Client: The target is tRNA (guanine-N(7)-)-methyltransferase from Acidithiobacillus.

Its sequence is: MEIGFGNGEHLAHFAARHPDWGCIGAEVHAPGVGALLQRLEAGSIDNVRVLHGDAMAWIETLPPALFALIVIQFPDPWPKKRHHKRRLLQEASAKRLADLLVPGGELQFATDWEPYAQHALTVLDATPSLENLAPGGGFSPPPENRIPTRFERRGEALGHQVFDLRFRRRPG

The starting minibinder is: NSGSITFAFPFTLKNAEIITKQTQEAYKKQRERFKKLGEEDSEDGKVLKIIEKFAKRTPKQYNKRASQ

Modelled complex:
């Protein structure tokens, strides 16, 4: 749900509201994994599996057309130019994520770092099997399944902006 | 690397079985790697133990939801 799910707020909220969905949350940071597990326990949430580590390595072993929704939220933006190849979204990873979606499934992306938002838009627009769901193209309104994060709730009062992207796996 | 992603799928029995198998395989590989490196009691090794305990405790509920 919340990719880079930090304290696990978005993933736990989504899973609780959607008991007919299975969810997998992947996080590299141990404190974030711990926070998510505490939230799942406290809410008696039983439709989630957790991975500690690099999700992109794990998905290399999965069959195609498995997921109806993939959500990436607040990934590390790697602002220095020499680090941009560390960004989660690149041409190859976008294609892999698209292949994992069922036809009609959605890829959603959120960041508060505008240069990464522009990078992600460019990469996803260039992915042939994905189509942008935003009216007229570009950034999307927040999807209904996305709740504000703790920082987003406070950051709006401080001029903080979140850029959302919403793409769909084309039929066929 | 920013490796954090959420994946969601219709909770059918078939999908639940695929995901259960694939996550259990990932946990096993991580556990074996930590054992070889002597890292079972590292921060990451301890987190894996908690993850595996959580997954064990919920298998009936996972199967119940998959039948819906």
């Amino acid at each position: 749900m919340e990719i880079g799910f930090g304290n696990g707020e978005h993933l736990a909220h989504f899973a609780a509201r959607h008991p007919d969905w299975g969810c997998i949350g992947a996080e590299v940071h141990a404190p974030g994994v711990g926070a998510l597990l505490q939230r799942l326990e406290a809410g008696s949430i039983d439709n989630v599996r957790v991975l500690h580590g690099d999700a992109m390595a794990w998905i290399e072993t999965l069959p195609p057309a498995l997921f109806a929704l993939i959500v990436i939220q607040f990934p590390d933006p790697w602002p220095k130019k020499r680090h941009h190849k560390r960004r989660l979204l690149q041409e190859a990873s976008a294609k892999r994520l698209a292949d994992l979606l069922v036809p009609g499934g959605e890829l959603q992306f959120a960041t508060d770092w505008e240069p990464y938002a522009q990078h992600a838009l460019t990469v996803l627009d260039a992915t042939p099997s994905l189509e942008n769901l935003a009216p007229g193209g570009g950034f999307s309104p927040p999807p209904e399944n996305r709740i504000p994060t703790r920082f987003e709730r406070r950051g709006e009062a401080l001029g903080h902006q979140v850029f959302d992207l919403r793409f769909r796996r084309r039929p066929g | 690397n920013s490796g954090s992603i959420t994946f969601a799928f219709p909770f059918t029995l078939k999908n639940a079985e695929i995901i259960t198998k694939q996550t259990q395989e990932a946990y096993k590989k991580q556990r074996e790697r930590f054992k070889k490196l002597g890292e079972e009691d590292s921060e990451d090794g301890k987190v894996l133990k908690i993850i595996e305990k959580f997954a064990k405790r919920t298998p009936k509920q996972y199967n119940k939801r998959a039948s819906q």

Consultant: The structures and outcomes here are computed, not measured, so real binding may differ.

Client: Binder N15, in the first helix, rests against target L66. Is the predicted effect of N15Y on affinity positive, negative, or null?

Consultant: Negative, so the starting design remains the incumbent, the best design so far. Tyrosine still touches L66. Elsewhere, binder R65 loses its hydrogen bond to the backbone of target P19, while binder T58 gains packing against target R49. These shifts do not clearly explain the decline.

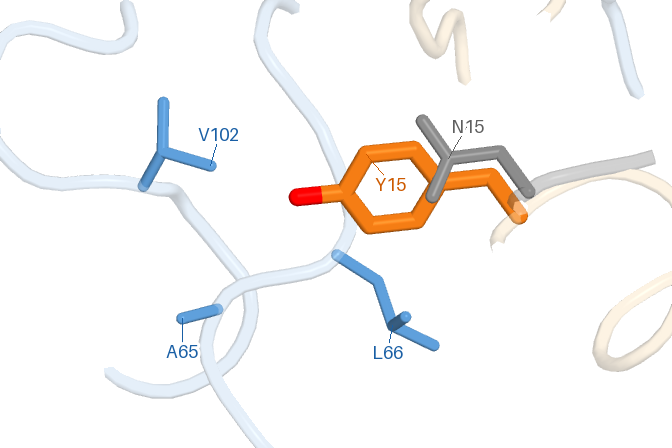
N15Y near target A65, L66 and V102, with the old side chain gray, the new one orange and target residues blue. The close-ups each come from a single predicted structure, whose polar contacts are dashed; the description keeps to bonds found in a majority of the models.

Client: Binder R65, in the second helix, touches target P19, hydrogen-bonds to its backbone and forms a salt bridge with target D46. Does R65K sacrifice binding strength?

Consultant: No, predicted strength is preserved, and the incumbent stays. Lysine keeps the charge but makes no stable target contact, while binder T23 and P59 pick up target W58 and N47, respectively. The arginine's interactions seem dispensable.

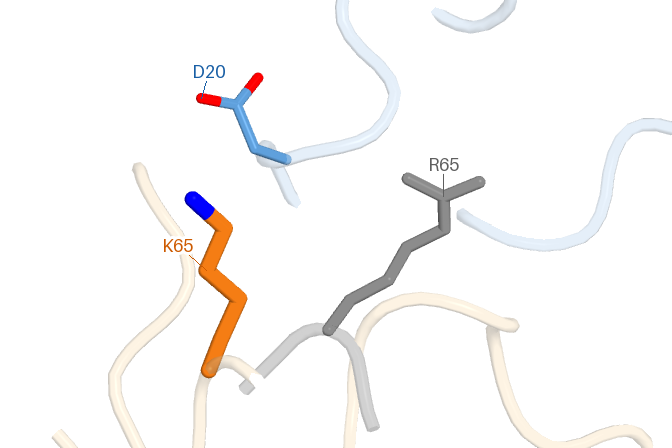
R65K near target D20, with the old binder overlaid on the new pose.

Client: What does R65Y, which removes the charge facing target D46 altogether, do to the binder's affinity?

Consultant: Nothing meaningful; modelled affinity holds steady, and the mutation is not kept. Tyrosine also finds no lasting partner, further suggesting that this position contributes little.

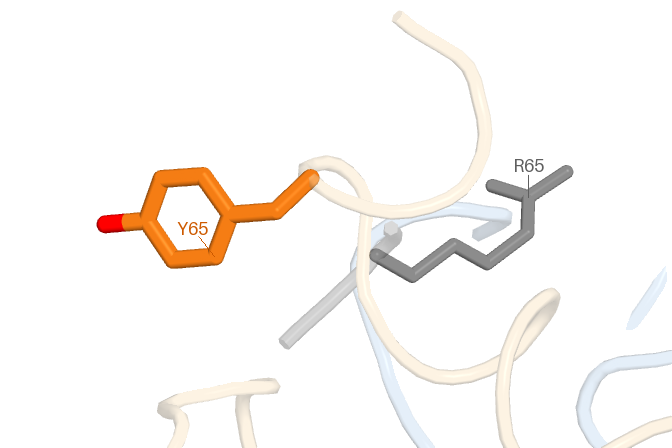
R65Y, with the old binder overlaid on the new pose.

Client: Binder T20, in the first helix, has no consistent contact with the target. Is T20E bad news for binding?

Consultant: No, the prediction is good news, and this variant becomes the incumbent. Glutamate forms a salt bridge with target R49, and binder I19 and T23 settle against target W58. The longer, negative side chain probably helps by reaching a positive charge that threonine cannot pair with.

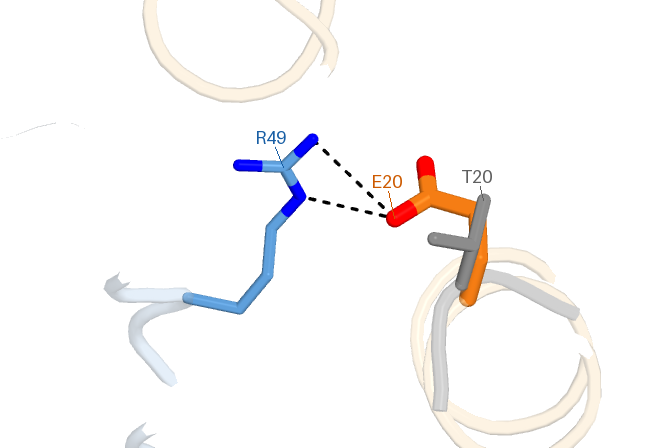
T20E beside target R49.

Client: In the same helix, binder Q22 lies against target W58 and L62, with a backbone hydrogen bond to W58 and a hydrogen bond to T61. Is the expected effect of Q22L on affinity positive, negative, or null?

Consultant: Null, so glutamine stays. Leucine touches target L62 and P63 but gives up the hydrogen bonds, and the helix loses packing against W58. Added nonpolar contact may roughly offset those losses.

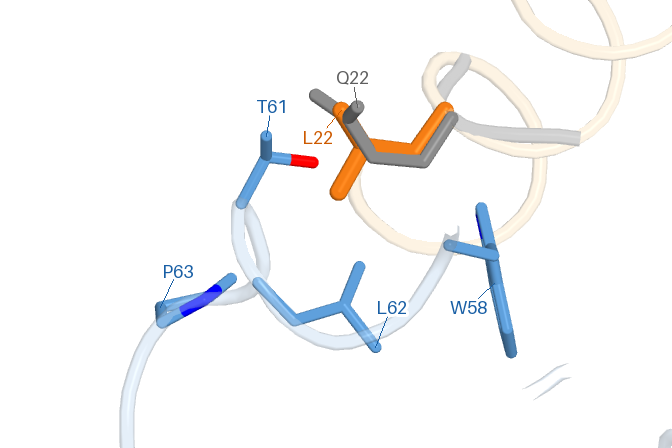
Q22L among target W58, T61, L62 and P63.

Client: I5, in the binder's strand, pairs backbone to backbone with target A26 and touches target I72 and L88. Does I5L sacrifice binding strength?

Consultant: No, computed strength is preserved, and the incumbent stands. Leucine retains the backbone bond and L88 but loses I72, while binder F7 loses target W58. Since the strand pairing survives, a similar hydrophobic side chain is plausibly enough here.

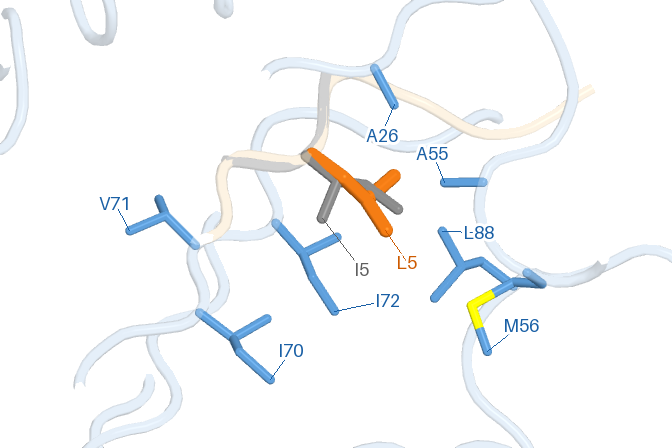
I5L with target residues including A26, I72 and L88.

Client: Further along that strand, binder A8 touches target F14 and W21 and shares backbone hydrogen bonds with target A68 and L69. What does A8K do to affinity?

Consultant: It lowers predicted affinity, so the mutation is dropped. Lysine keeps the backbone bonds and F14, and reaches target C23 and L69, but loses W21. This patch is hydrophobic, so the likely cost is drawing a charged group away from water without an opposite charge to meet it.

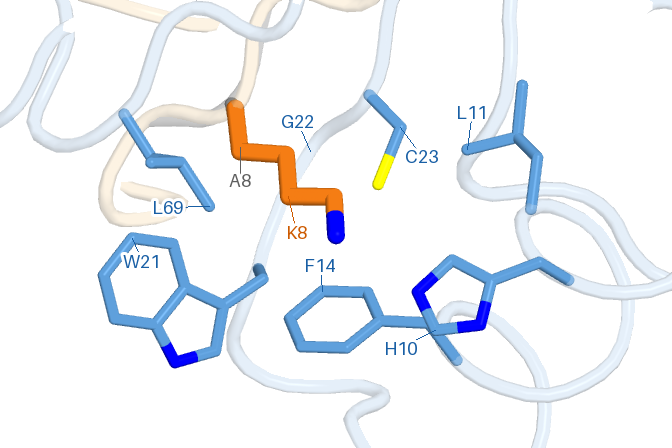
A8K with target residues including F14, W21, C23 and L69.

Client: Back at binder Q22, with its contacts to target W58, T61 and L62, is Q22F bad news for binding?

Consultant: No, it is predicted to be neither good nor bad, and the incumbent is unchanged. The ring lies against target I24, L51, W58, I59 and L62. However, glutamine's hydrogen bonds disappear, binder F7 and I19 lose target W58, and binder F9 loses target I24. The ring seems to replace existing interactions more than add to them.

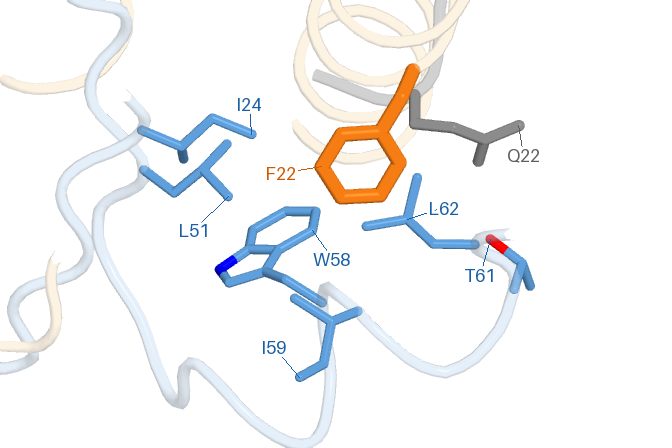
Q22F among target I24, L51, W58, I59, T61 and L62.

Client: Binder A8 offers only a methyl group to target F14 and W21. Is the modelled effect of A8W on affinity positive, negative, or null?

Consultant: Null, so it is not carried forward. Tryptophan keeps those contacts and the backbone bonds, and adds packing with target A15, C23 and L69, while binder I51 loses target V50. Accommodating such a large ring may cost as much as the extra contact provides.

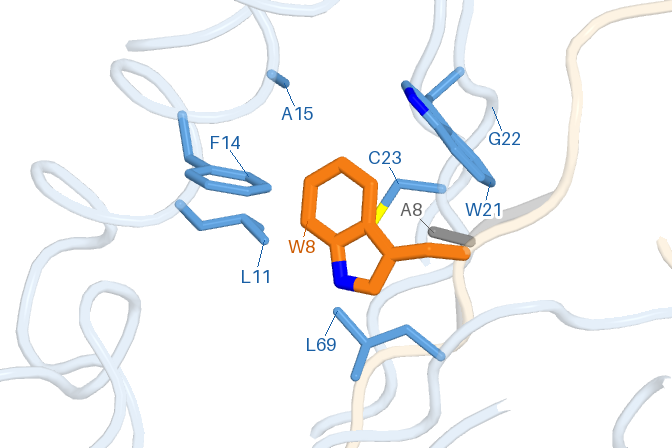
A8W with target residues including F14, A15, W21, C23 and L69.

Client: Binder I51, in the second helix, sits against target V33, L37 and V50. Does I51Q sacrifice binding strength?

Consultant: Yes, predicted strength is sacrificed, so isoleucine stays. Glutamine still touches V33 and hydrogen-bonds to the backbone of V50, but the packing with L37 and V50 is gone. The new bond apparently cannot repay placing a polar amide on this nonpolar surface.

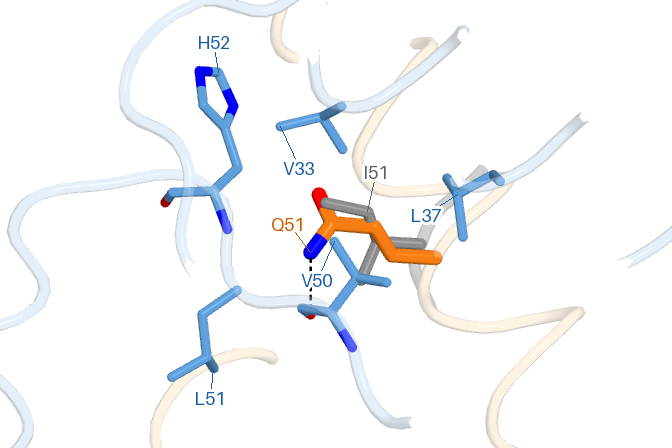
I51Q among target V33, L37, V50, L51 and H52.

Client: What does A8I, replacing the binder's alanine beside target F14 and W21, do to affinity?

Consultant: It raises computed affinity, and A8I joins T20E in the incumbent. Isoleucine contacts target I3, F14, W21, C23 and L69 with the backbone bonds intact. Elsewhere, binder D44 and T58 gain hydrogen bonds to target H52 and R49, respectively. Isoleucine probably fills the patch without lysine's charge or tryptophan's bulk, and its branching near the backbone suits a strand.

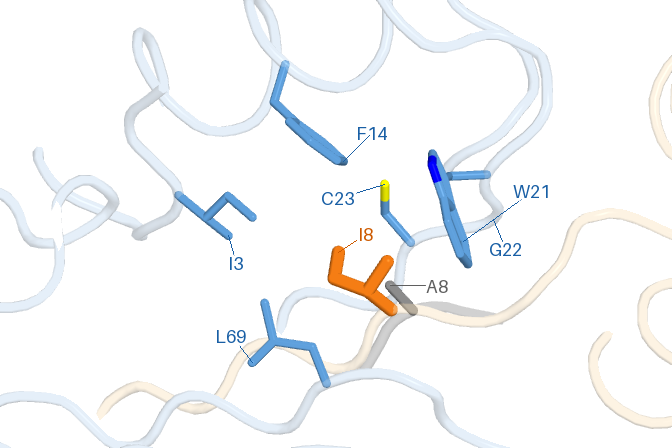
A8I among target I3, F14, W21, G22, C23 and L69.

Client: Binder P59, in the second helix, only grazes target R49. Is P59K bad news for binding?

Consultant: No, it is good news for predicted binding, and this variant takes over as the incumbent. Lysine also just brushes R49, so direct contact does not explain the gain. Proline lacks the backbone hydrogen that helices use for bonding, and replacing it may steady this one. In the first helix, binder Q22 and T23 also gain packing with target W58 and L51, respectively.

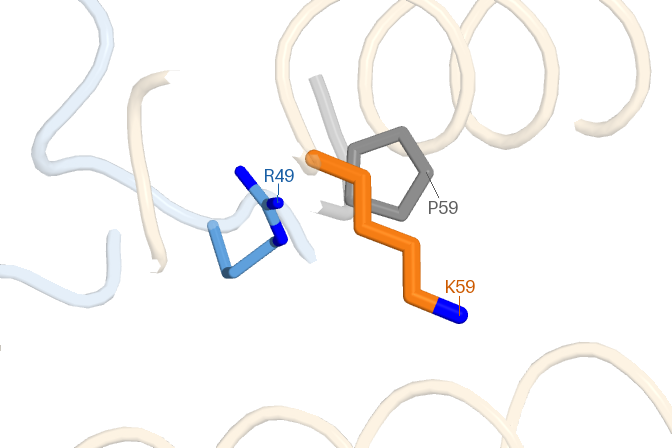
P59K near target R49.

Client: Binder V47, also in the second helix, meets target A30, V33 and H52. Is the expected effect of V47L on affinity positive, negative, or null?

Consultant: Null, so valine remains. Leucine touches the same residues, while binder E43, I50 and I51 lose target A30, L37 and H52, respectively. The longer side chain seems tolerated but finds nothing new to hold.

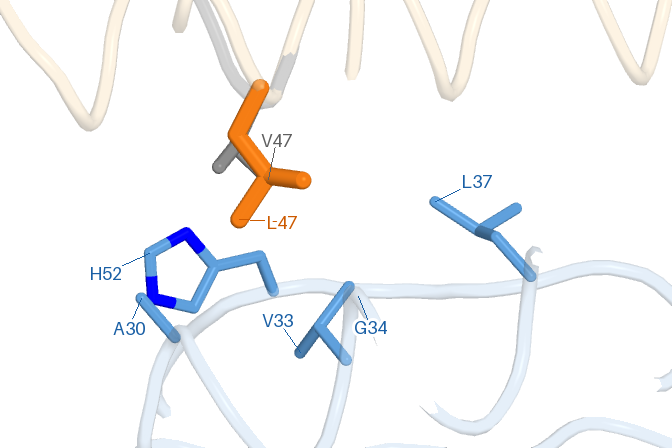
V47L among target A30, V33, G34, L37 and H52.

Client: Binder Q22 still engages target W58, T61 and L62. With A8I and P59K now present, does Q22F sacrifice binding strength?

Consultant: No, modelled strength is again preserved, and the incumbent holds. The ring covers target I24, L51, W58, I59 and L62 as before. The hydrogen bonds go, binder F9 loses target I24, and binder T23 exchanges target L51 and W58 for R49. It looks like another even trade.

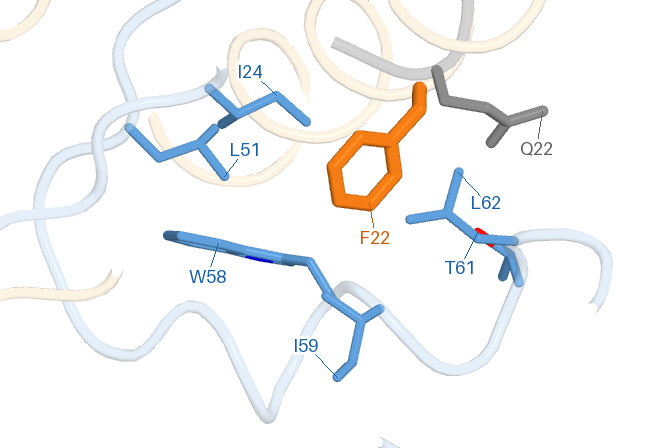
Q22F surrounded by target I24, L51, W58, I59, T61 and L62.

Client: Binder N1, in the loop that begins the chain, makes only glancing contact with target D76. What does N1L do to affinity?

Consultant: Nothing meaningful; predicted affinity holds steady, and asparagine stays. Leucine reaches target F74, but a chain end is often mobile, which may limit the value of that contact.

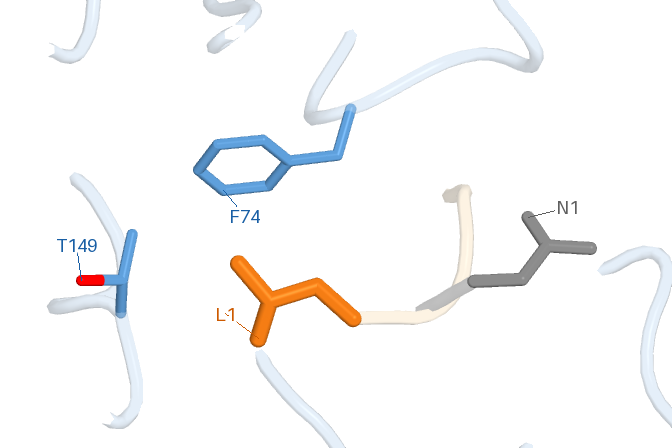
N1L near target F74 and T149, with the old binder overlaid on the new pose.

Client: Binder F54, in the second helix, leans on target L37, L40 and E41. Is F54Y bad news for binding?

Consultant: No, the prediction is neither good nor bad, so the mutation is left out. Tyrosine keeps L37 and L40, loses E41, and hydrogen-bonds to the backbones of target I45 and V48. Those bonds may only repay the cost of taking its hydroxyl out of water.

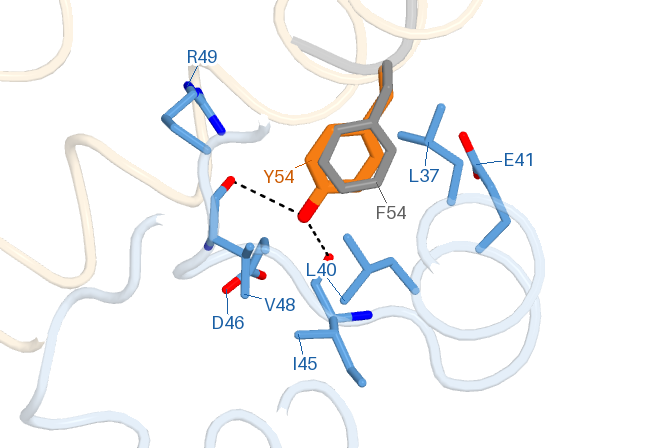
F54Y with target residues including L37, L40, E41, I45 and V48.

Client: Which variant is best overall?

Consultant: The one carrying A8I, T20E and P59K, which is predicted to bind far better than the starting design.

Its sequence is: NSGSITFIFPFTLKNAEIIEKQTQEAYKKQRERFKKLGEEDSEDGKVLKIIEKFAKRTKKQYNKRASQ

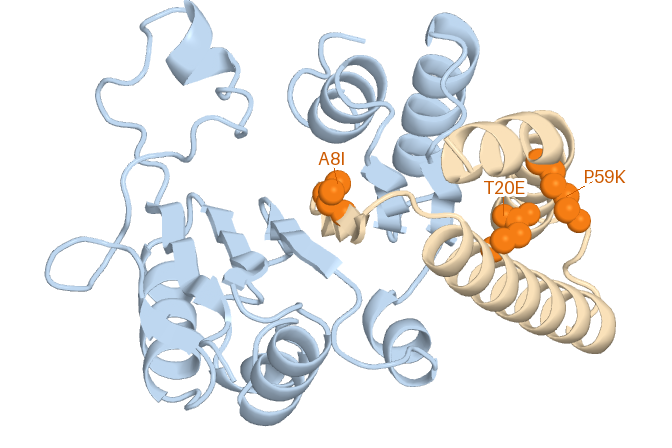
The final complex, with the target pale blue, the binder pale orange and the side chains of A8I, T20E and P59K as orange spheres.

Client: What does this target want from a binder?

Consultant: The predictions favor a strand, binder positions 4 to 9, that hydrogen-bonds to the target's backbone and presents hydrophobic side chains. Binder I5 meets target I72 and L88, while binder F7 and F9 cover target I24 and F67. At position 8, facing target F14 and W21, isoleucine does best of the residues tried.

In the helices, they favor an acid at binder position 20 opposite target R49, and lysine over proline at 59, probably for the helix's sake. Nonpolar side chains at binder positions 47, 51 and 54 cover the surface around target V33, L37 and V50.

They disfavor lysine at 8, glutamine at 51 and, for unclear reasons, tyrosine at 15. Binder positions 22 and 65 tolerate the substitutions tried without benefiting, and the larger side chains tried at 47 and 54 bring no gain. Aim to match each patch in size and chemistry, because extra contacts alone do not reliably improve predicted binding.